Side-chain replacements in a minibinder against ClpS

The target is the bacterial ATP-dependent Clp protease adapter protein ClpS.

Target sequence: MFNSDERLLMTAVAMPFWAGMTRPPGTEEDVEGDLSVRPADPELEEPPRYKVVLHNDDFTPMEFVVEVLQTFFYMDSEKAVQIMLAVHTQGKATCGIFTRDIAETKSHLVNEYARECQHPLLCDIDRAD

Starting binder sequence: PTLIERLIRFFRVEEVARGLYNQFRNGMTFRELGELYEQFKKAFGMTQEEVVELMAIMYLEAHAASTPEEFGRRMVRKLEELGQ

Computed backbone of the complex, before any changes:
Amino acid sequence: MFNSDERLLMTAVAMPFWAGMTRPPGTEEDVEGDLSVRPADPELEEPPRYKVVLHNDDFTPMEFVVEVLQTFFYMDSEKAVQIMLAVHTQGKATCGIFTRDIAETKSHLVNEYARECQHPLLCDIDRAD
Amino acid sequence: PTLIERLIRFFRVEEVARGLYNQFRNGMTFRELGELYEQFKKAFGMTQEEVVELMAIMYLEAHAASTPEEFGRRMVRKLEELGQ
């Protein structure tokens, strides 16, 4: 017993208007080359902290965003999915909070990786406060 | 019927399970996610929080499953757990 709106969704899901167009499998996962994790953790004073922020767009695949969150921010699958959905629903989401140098480096690496994979995903930083 | 009971019936439909499995496994973009989000919200009268939770579950179960049929069974089981 499905109402008319439920039947409409069933039809849309079963036969998406362009879902027949397959993408090649394999998002490019081979950009791991020079990416490195910053191991240093110098404790000097309490420097300003910066949040690293991902922004929503129309064209970046969900799976790419999840990969970015796992690779550059070490999130497990559940957390990565939650943050990815927050990017979509809230327009942006914080991936982590770091010292300025670390935040700038992570933002740069994420943007470089996204462009290599030809996605418009944008990562920047804001003062965390 | 409750929201959970309606969702369980929905995911038992073979074409639904297959279609959603394929969408979540074939590089769904944020725009496509937004379209699916609005379709669920409208069809089931769900709140934003409910739709986000369902999307997270679908993503995780689609990537844990090896076939559309397994995905459908996983979704039904997960929804049954949520509804008790």
């Amino acid at each position: 017993m499905f109402n008319s709106d439920e039947r409409l969704l069933m039809t849309a899901v079963a036969m998406p208007f362009w879902a027949g167009m397959t993408r090649p499998p394999g998002t490019e996962e081979d950009v791991e080359g020079d990416l490195s994790v910053r191991p240093a953790d110098p404790e000097l004073e309490e420097p300003p902290r910066y949040k690293v922020v991902l922004h929503n767009d129309d064209f970046t695949p969900m799976e790419f965003v999840v990969e970015v969150l796992q690779t550059f921010f070490y999130m497990d699958s559940e957390k990565a999915v939650q943050i990815m959905l927050a990017v979509h629903t809230q327009g942006k989401a914080t991936c982590g909070i770091f010292t300025r140098d670390i935040a700038e480096t992570k933002s740069h690496l994420v943007n470089e990786y996204a462009r290599e994979c030809q996605h418009p995903l944008l990562c920047d930083i804001d003062r965390a406060d | 019927p409750t929201l959970i009971e309606r969702l369980i019936r929905f995911f038992r439909v073979e074409e639904v399970a297959r279609g959603l499995y394929n969408q979540f496994r074939n590089g769904m973009t944020f725009r496509e996610l937004g379209e699916l989000y609005e379709q669920f919200k409208k069809a089931f009268g769900m709140t934003q929080e409910e739709v986000v939770e369902l999307m997270a579950i679908m993503y995780l179960e689609a990537h844990a499953a090896s076939t559309p049929e397994e995905f459908g069974r996983r979704m039904v089981r997960k929804l049954e757990e949520l509804g008790q």

Every structure and outcome described here was computed, and none was measured.

Round 1 tried L33I in the binder's third helix, where leucine lay against target M62, L85 and H88. The calculation strongly disfavored it. Isoleucine reached only M62, and binder Y59 and L60 also lost contacts. Branching closer to the backbone probably gave the side chain a poorer shape for this site, so the starting design remained the incumbent.

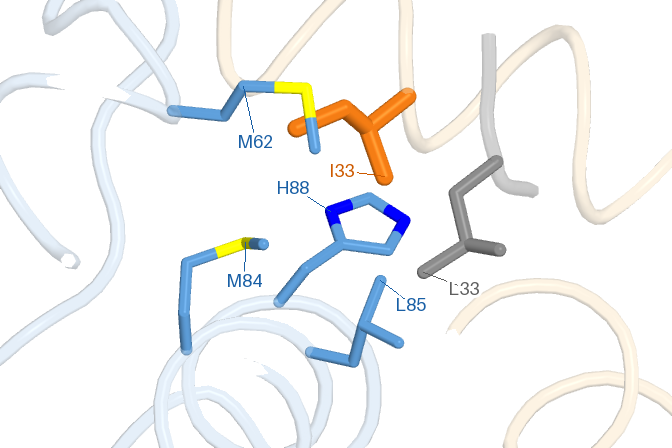
L33I beside target M62, M84, L85 and H88, with the old side chain in gray, the new one in orange and target residues in blue. In every panel, a dashed line is a polar contact in that particular model; only those that persist from model to model count as bonds in the text.

Round 2 made R9Y in the first helix. The arginine had hydrogen-bonded to the backbone of target M1 and rested against F2. Predicted binding was essentially unchanged, and the incumbent stayed. Tyrosine found no lasting contact, suggesting that the arginine's hold on the target's N-terminus contributed little.

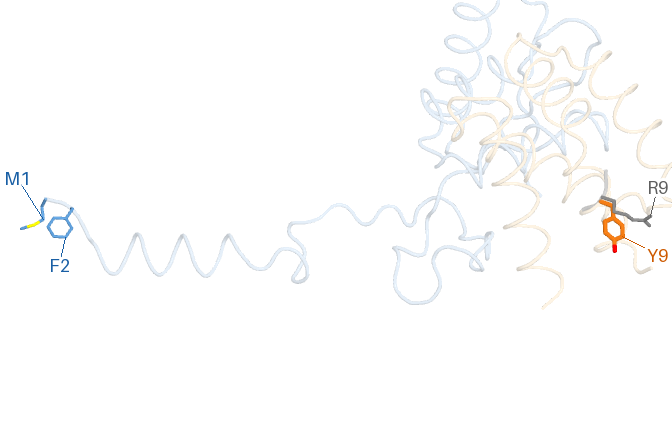
R9Y with target M1 and F2.

In round 3, F30E replaced a phenylalanine at the start of the third helix that touched target D57, D58, V65, M84, V87 and H88 and shared a backbone hydrogen bond with T60. This was predicted to impair binding severely and was dropped. The binder could no longer be placed reliably. A carboxylate would probably be costly to bury among nonpolar side chains, particularly beside two aspartates.

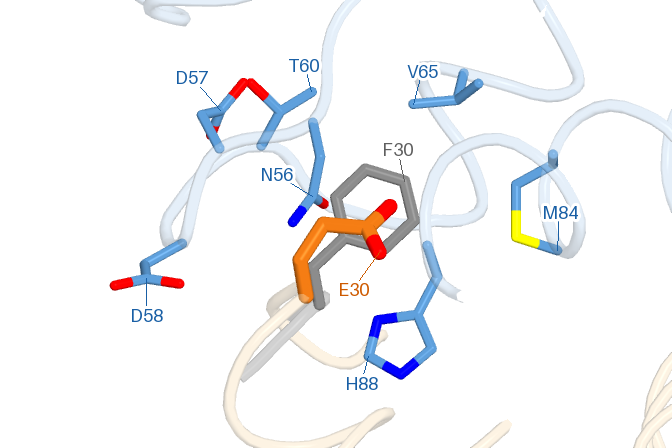
F30E with target N56, D57, D58, T60, V65, M84 and H88.

Round 4 tested F44W, enlarging a third-helix ring that sat against target E6 and L9. The calculation had no real preference, leaving the incumbent in place. Tryptophan made no consistent target contact, while binder R6 lost its salt bridge to target E6 and binder R9 let go of the N-terminus. These interactions appeared dispensable.

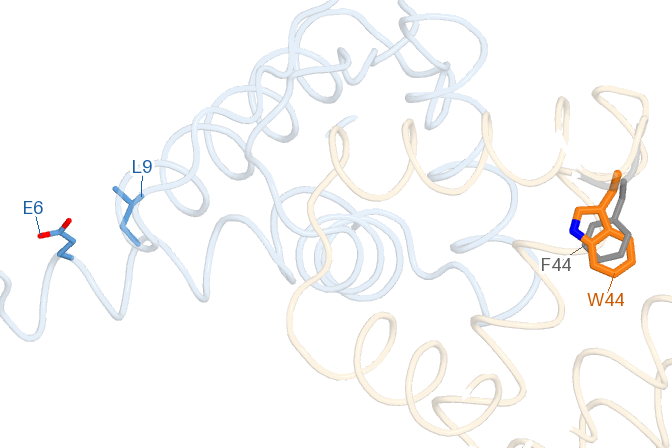
F44W with target E6 and L9.

Round 5 exchanged the same ring, with its contacts to target E6 and L9, for a flexible chain through F44M. Predicted binding stayed about level, and phenylalanine was kept. Methionine touched E6 alone. Together with the tryptophan, this suggested a position tolerant of different large hydrophobic residues.

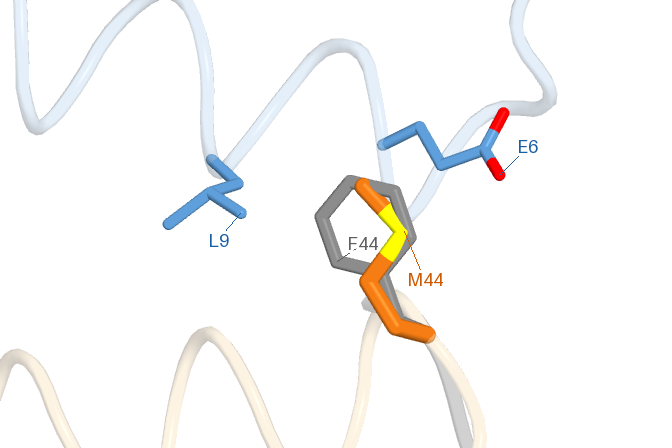
F44M with target E6 and L9.

Round 6 introduced Q39F, where a third-helix glutamine had leaned on target L9. The replacement was heavily disfavored by the calculation and discarded. Phenylalanine had no stable target partner, the binder shifted position, and binder R6 and R9 lost their contacts. Since those same losses were harmless in round 4, the likelier cause was that the bulky ring disturbed the overall fit.

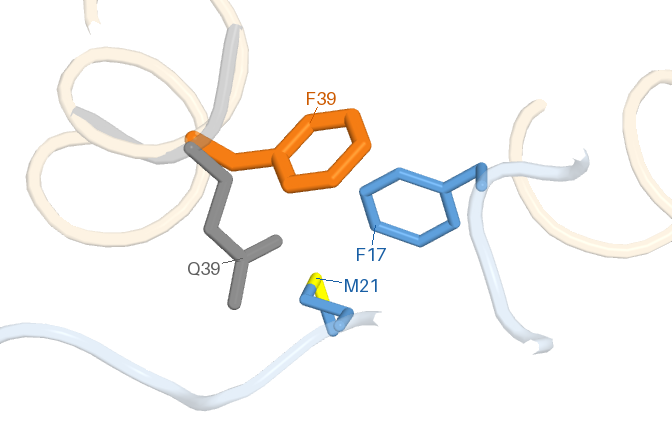
Q39F with target F17 and M21, the old binder superimposed on the new pose.

Round 7 applied R9Q to the arginine that met the backbone of target M1 and the side of F2. It was neutral in the calculation and was not adopted. Glutamine only grazed F2, supporting the inference that neither the charge nor the hydrogen bond mattered much here.

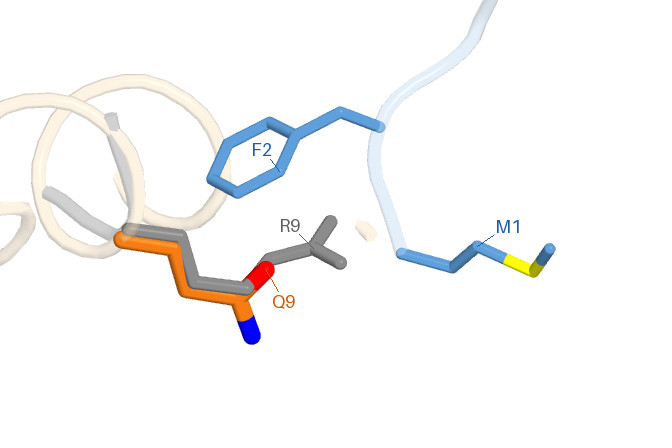
R9Q with target M1 and F2.

Round 8 brought F40L, at another third-helix residue contacting target L9. It was predicted to impair binding, so the incumbent stood. Leucine still touched L9, but binder F10 lost target F2, binder Y59 lost target M84, and binder L60 lost target V81. Such scattered changes suggested that the larger ring helped hold the binder's helices in position.

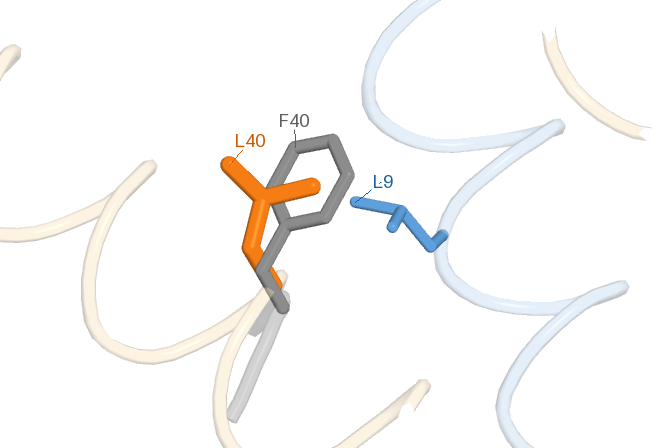
F40L with target L9.

Round 9 placed a charge in the fourth helix with L60R, where leucine had touched target S77 and V81. Predicted binding was sharply impaired, and leucine stayed. Arginine hydrogen-bonded to S77 and formed a salt bridge with E78, yet it gave up V81, and binder F30 and L33 both lost target H88. The new polar pairs may have come at the expense of a better hydrophobic fit.

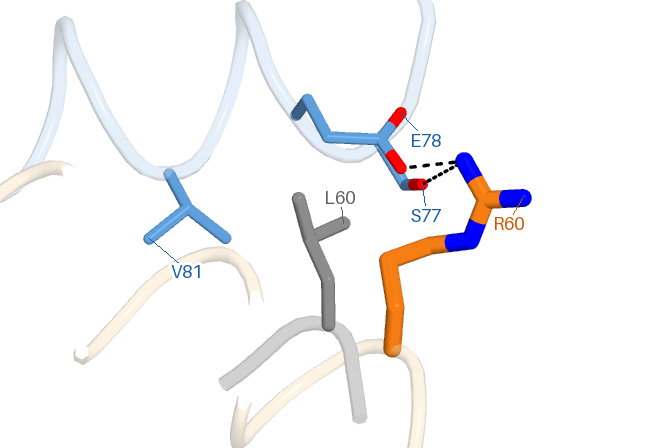
L60R with target S77, E78 and V81.

In round 10, Q23A shortened a second-helix glutamine that only brushed target A12 and V13. The calculation disfavored it, and it was set aside. Alanine touched target F17, binder E35 gained target M21, and binder Y59 lost target M84. These contacts offered no clear explanation.

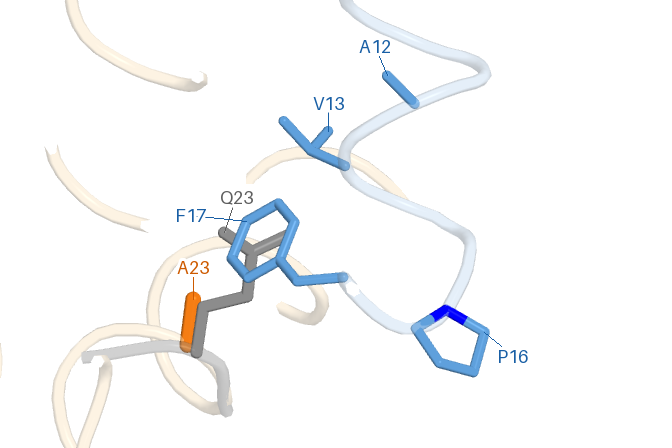
Q23A with target A12, V13, P16 and F17.

Round 11 tried K42N, at a third-helix lysine lying against target D5. A large impairment of binding was predicted, and the incumbent was retained. Asparagine scarcely reached D5, and binder Y59, L60 and H63 all lost contacts. Removing a positive charge near an aspartate may have hurt, as may asparagine's poor suitability for helices.

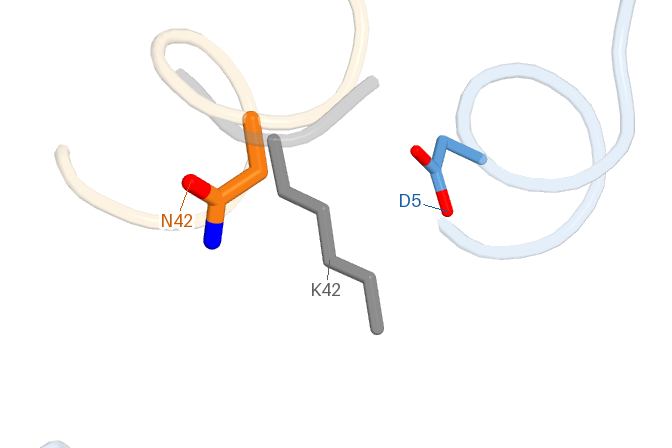
K42N with target D5.

Round 12 made L33R, again replacing the leucine next to target M62, L85 and H88. It was strongly disfavored by the calculation and went no further. No dependable binding arrangement emerged. With the isoleucine result, this suggested that the site was selective for both nonpolar character and leucine's shape.

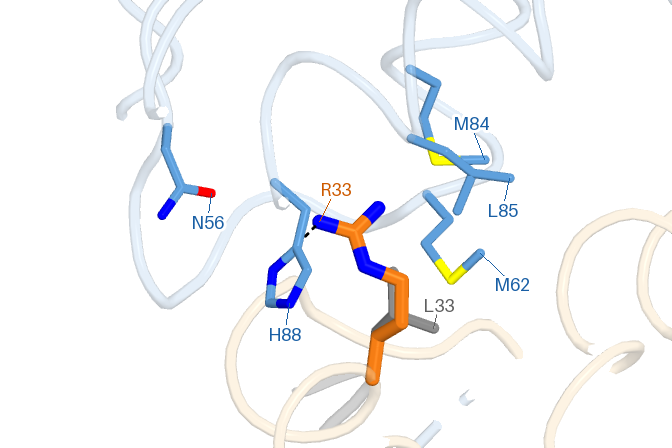
L33R with target N56, M62, M84, L85 and H88.

Round 13 tested V52A in the fourth helix, where valine touched target L85. The replacement was predicted to impair binding and was not kept. Alanine made only marginal contact with L85, and binder Y59 lost target M84. New contacts elsewhere, including a hydrogen bond from the backbone of binder G34 to target H88, apparently did not repay the lost nonpolar surface.

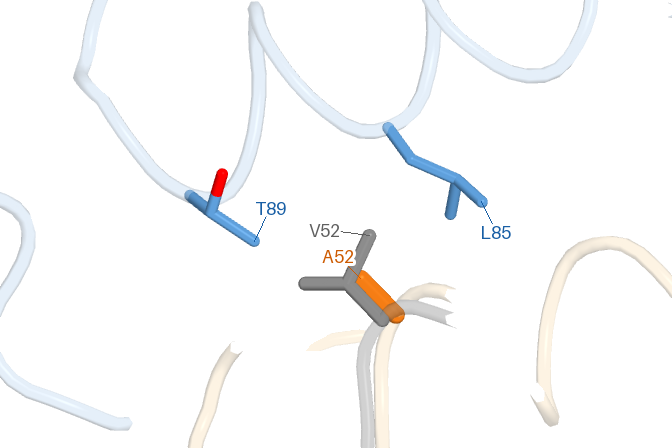
V52A with target L85 and T89.

Round 14 made F30M, replacing the ring that lay among target D57, D58, V65, M84, V87 and H88, with its backbone bonded to T60. The calculation favored it, and this design became the incumbent. Methionine kept the T60 bond and the contacts with V65, M84, V87 and H88, while trading the aspartates for M62. Binder L33 exchanged target H88 for M84, and binder Y37 gained target H88 and T89. A flexible, uncharged chain probably fitted this largely nonpolar pocket better than a rigid ring, without the burial cost of glutamate.

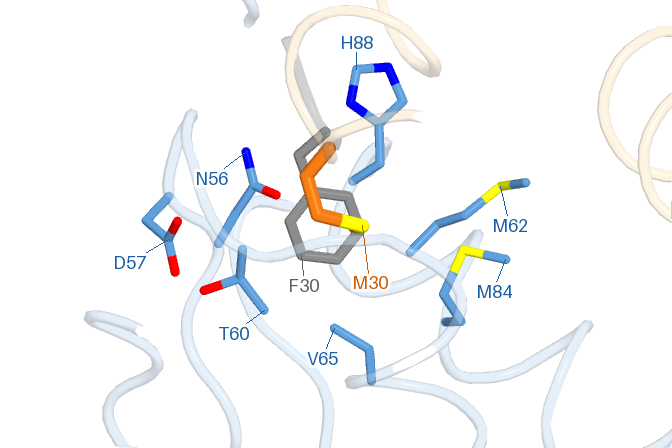
F30M with target N56, D57, T60, M62, V65, M84 and H88.

Round 15 added Y37M to that incumbent, changing the third-helix tyrosine that now touched target H88 and T89. It was predicted to improve binding, and both methionines were carried forward. M37 retained only H88. Elsewhere, the backbone of binder G27 gained a hydrogen bond to target E63, binder E35 reached target M21, and binder L60 touched target V81, although binder Q48 lost target T89. The slimmer side chain may have let the wider interface settle.

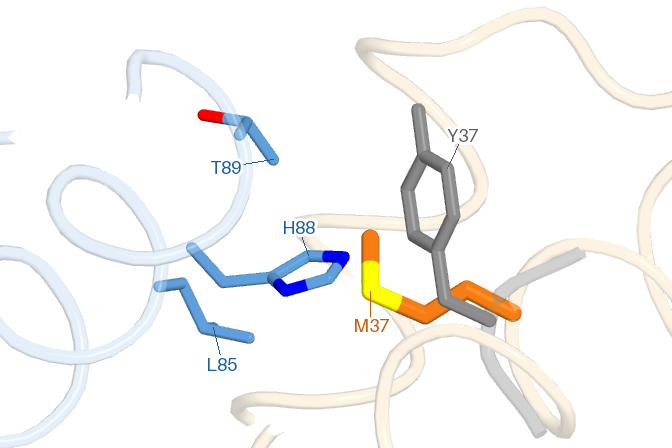
Y37M with target L85, H88 and T89.

Round 16 tried L20F in the second helix, where leucine contacted target V13. Predicted binding hardly moved, and the incumbent was kept. Phenylalanine also touched V13, while binder L33 lost target L85 and binder E35 lost target M21 and R23. The extra bulk seemed to be accommodated without benefit.

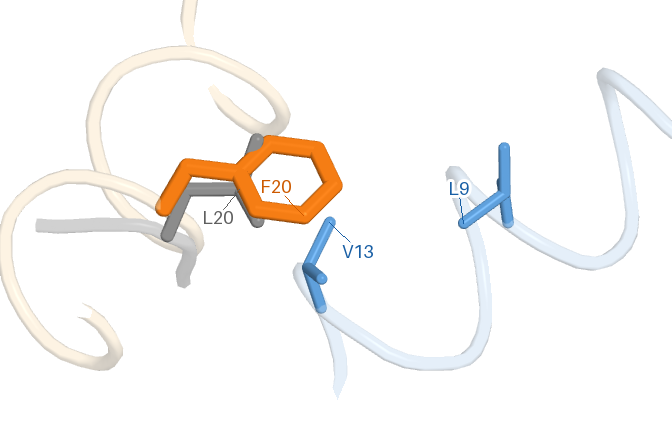
L20F with target L9 and V13.

The best design overall was F30M+Y37M. The calculation favored it strongly over the start, and its interface was modelled with confidence.

Final binder sequence: PTLIERLIRFFRVEEVARGLYNQFRNGMTMRELGELMEQFKKAFGMTQEEVVELMAIMYLEAHAASTPEEFGRRMVRKLEELGQ

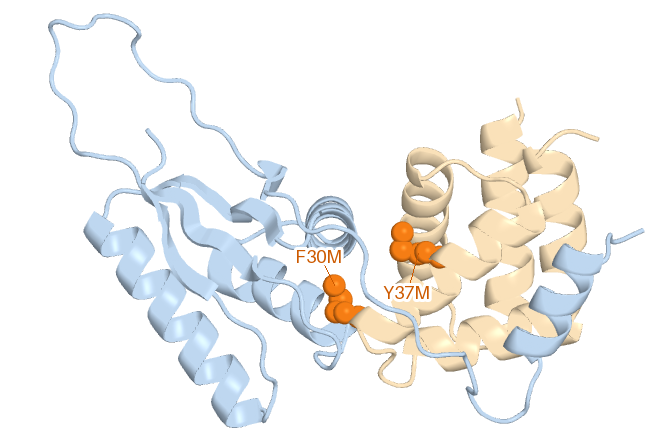
The final complex, with the target in pale blue, the binder in pale orange and side chains that differ from the start as orange spheres.

The predictions favored an interface centered on binder positions 30 and 33, facing target M62, V65, M84, L85, V87 and H88. Methionine was preferred at 30, with its backbone bonded to target T60, and leucine at 33. Nearby, methionine was preferred to tyrosine at 37 against target H88, while V52 and L60 supplied nonpolar contact with target L85 and V81. Along the target's N-terminal helix, the calculation favored keeping binder Q39 and F40 against L9, and it also preferred the original Q23 and K42, for less certain reasons. Binder positions 9, 20 and 44 tolerated the alternatives tried without gaining from them.

The predictions argued against glutamate at 30, arginine or isoleucine at 33, phenylalanine at 39, smaller side chains at 23, 40, 42 and 52, and arginine at 60, even though it made a salt bridge. Above all, they favored well-shaped, uncharged side chains in and around the target's nonpolar pocket.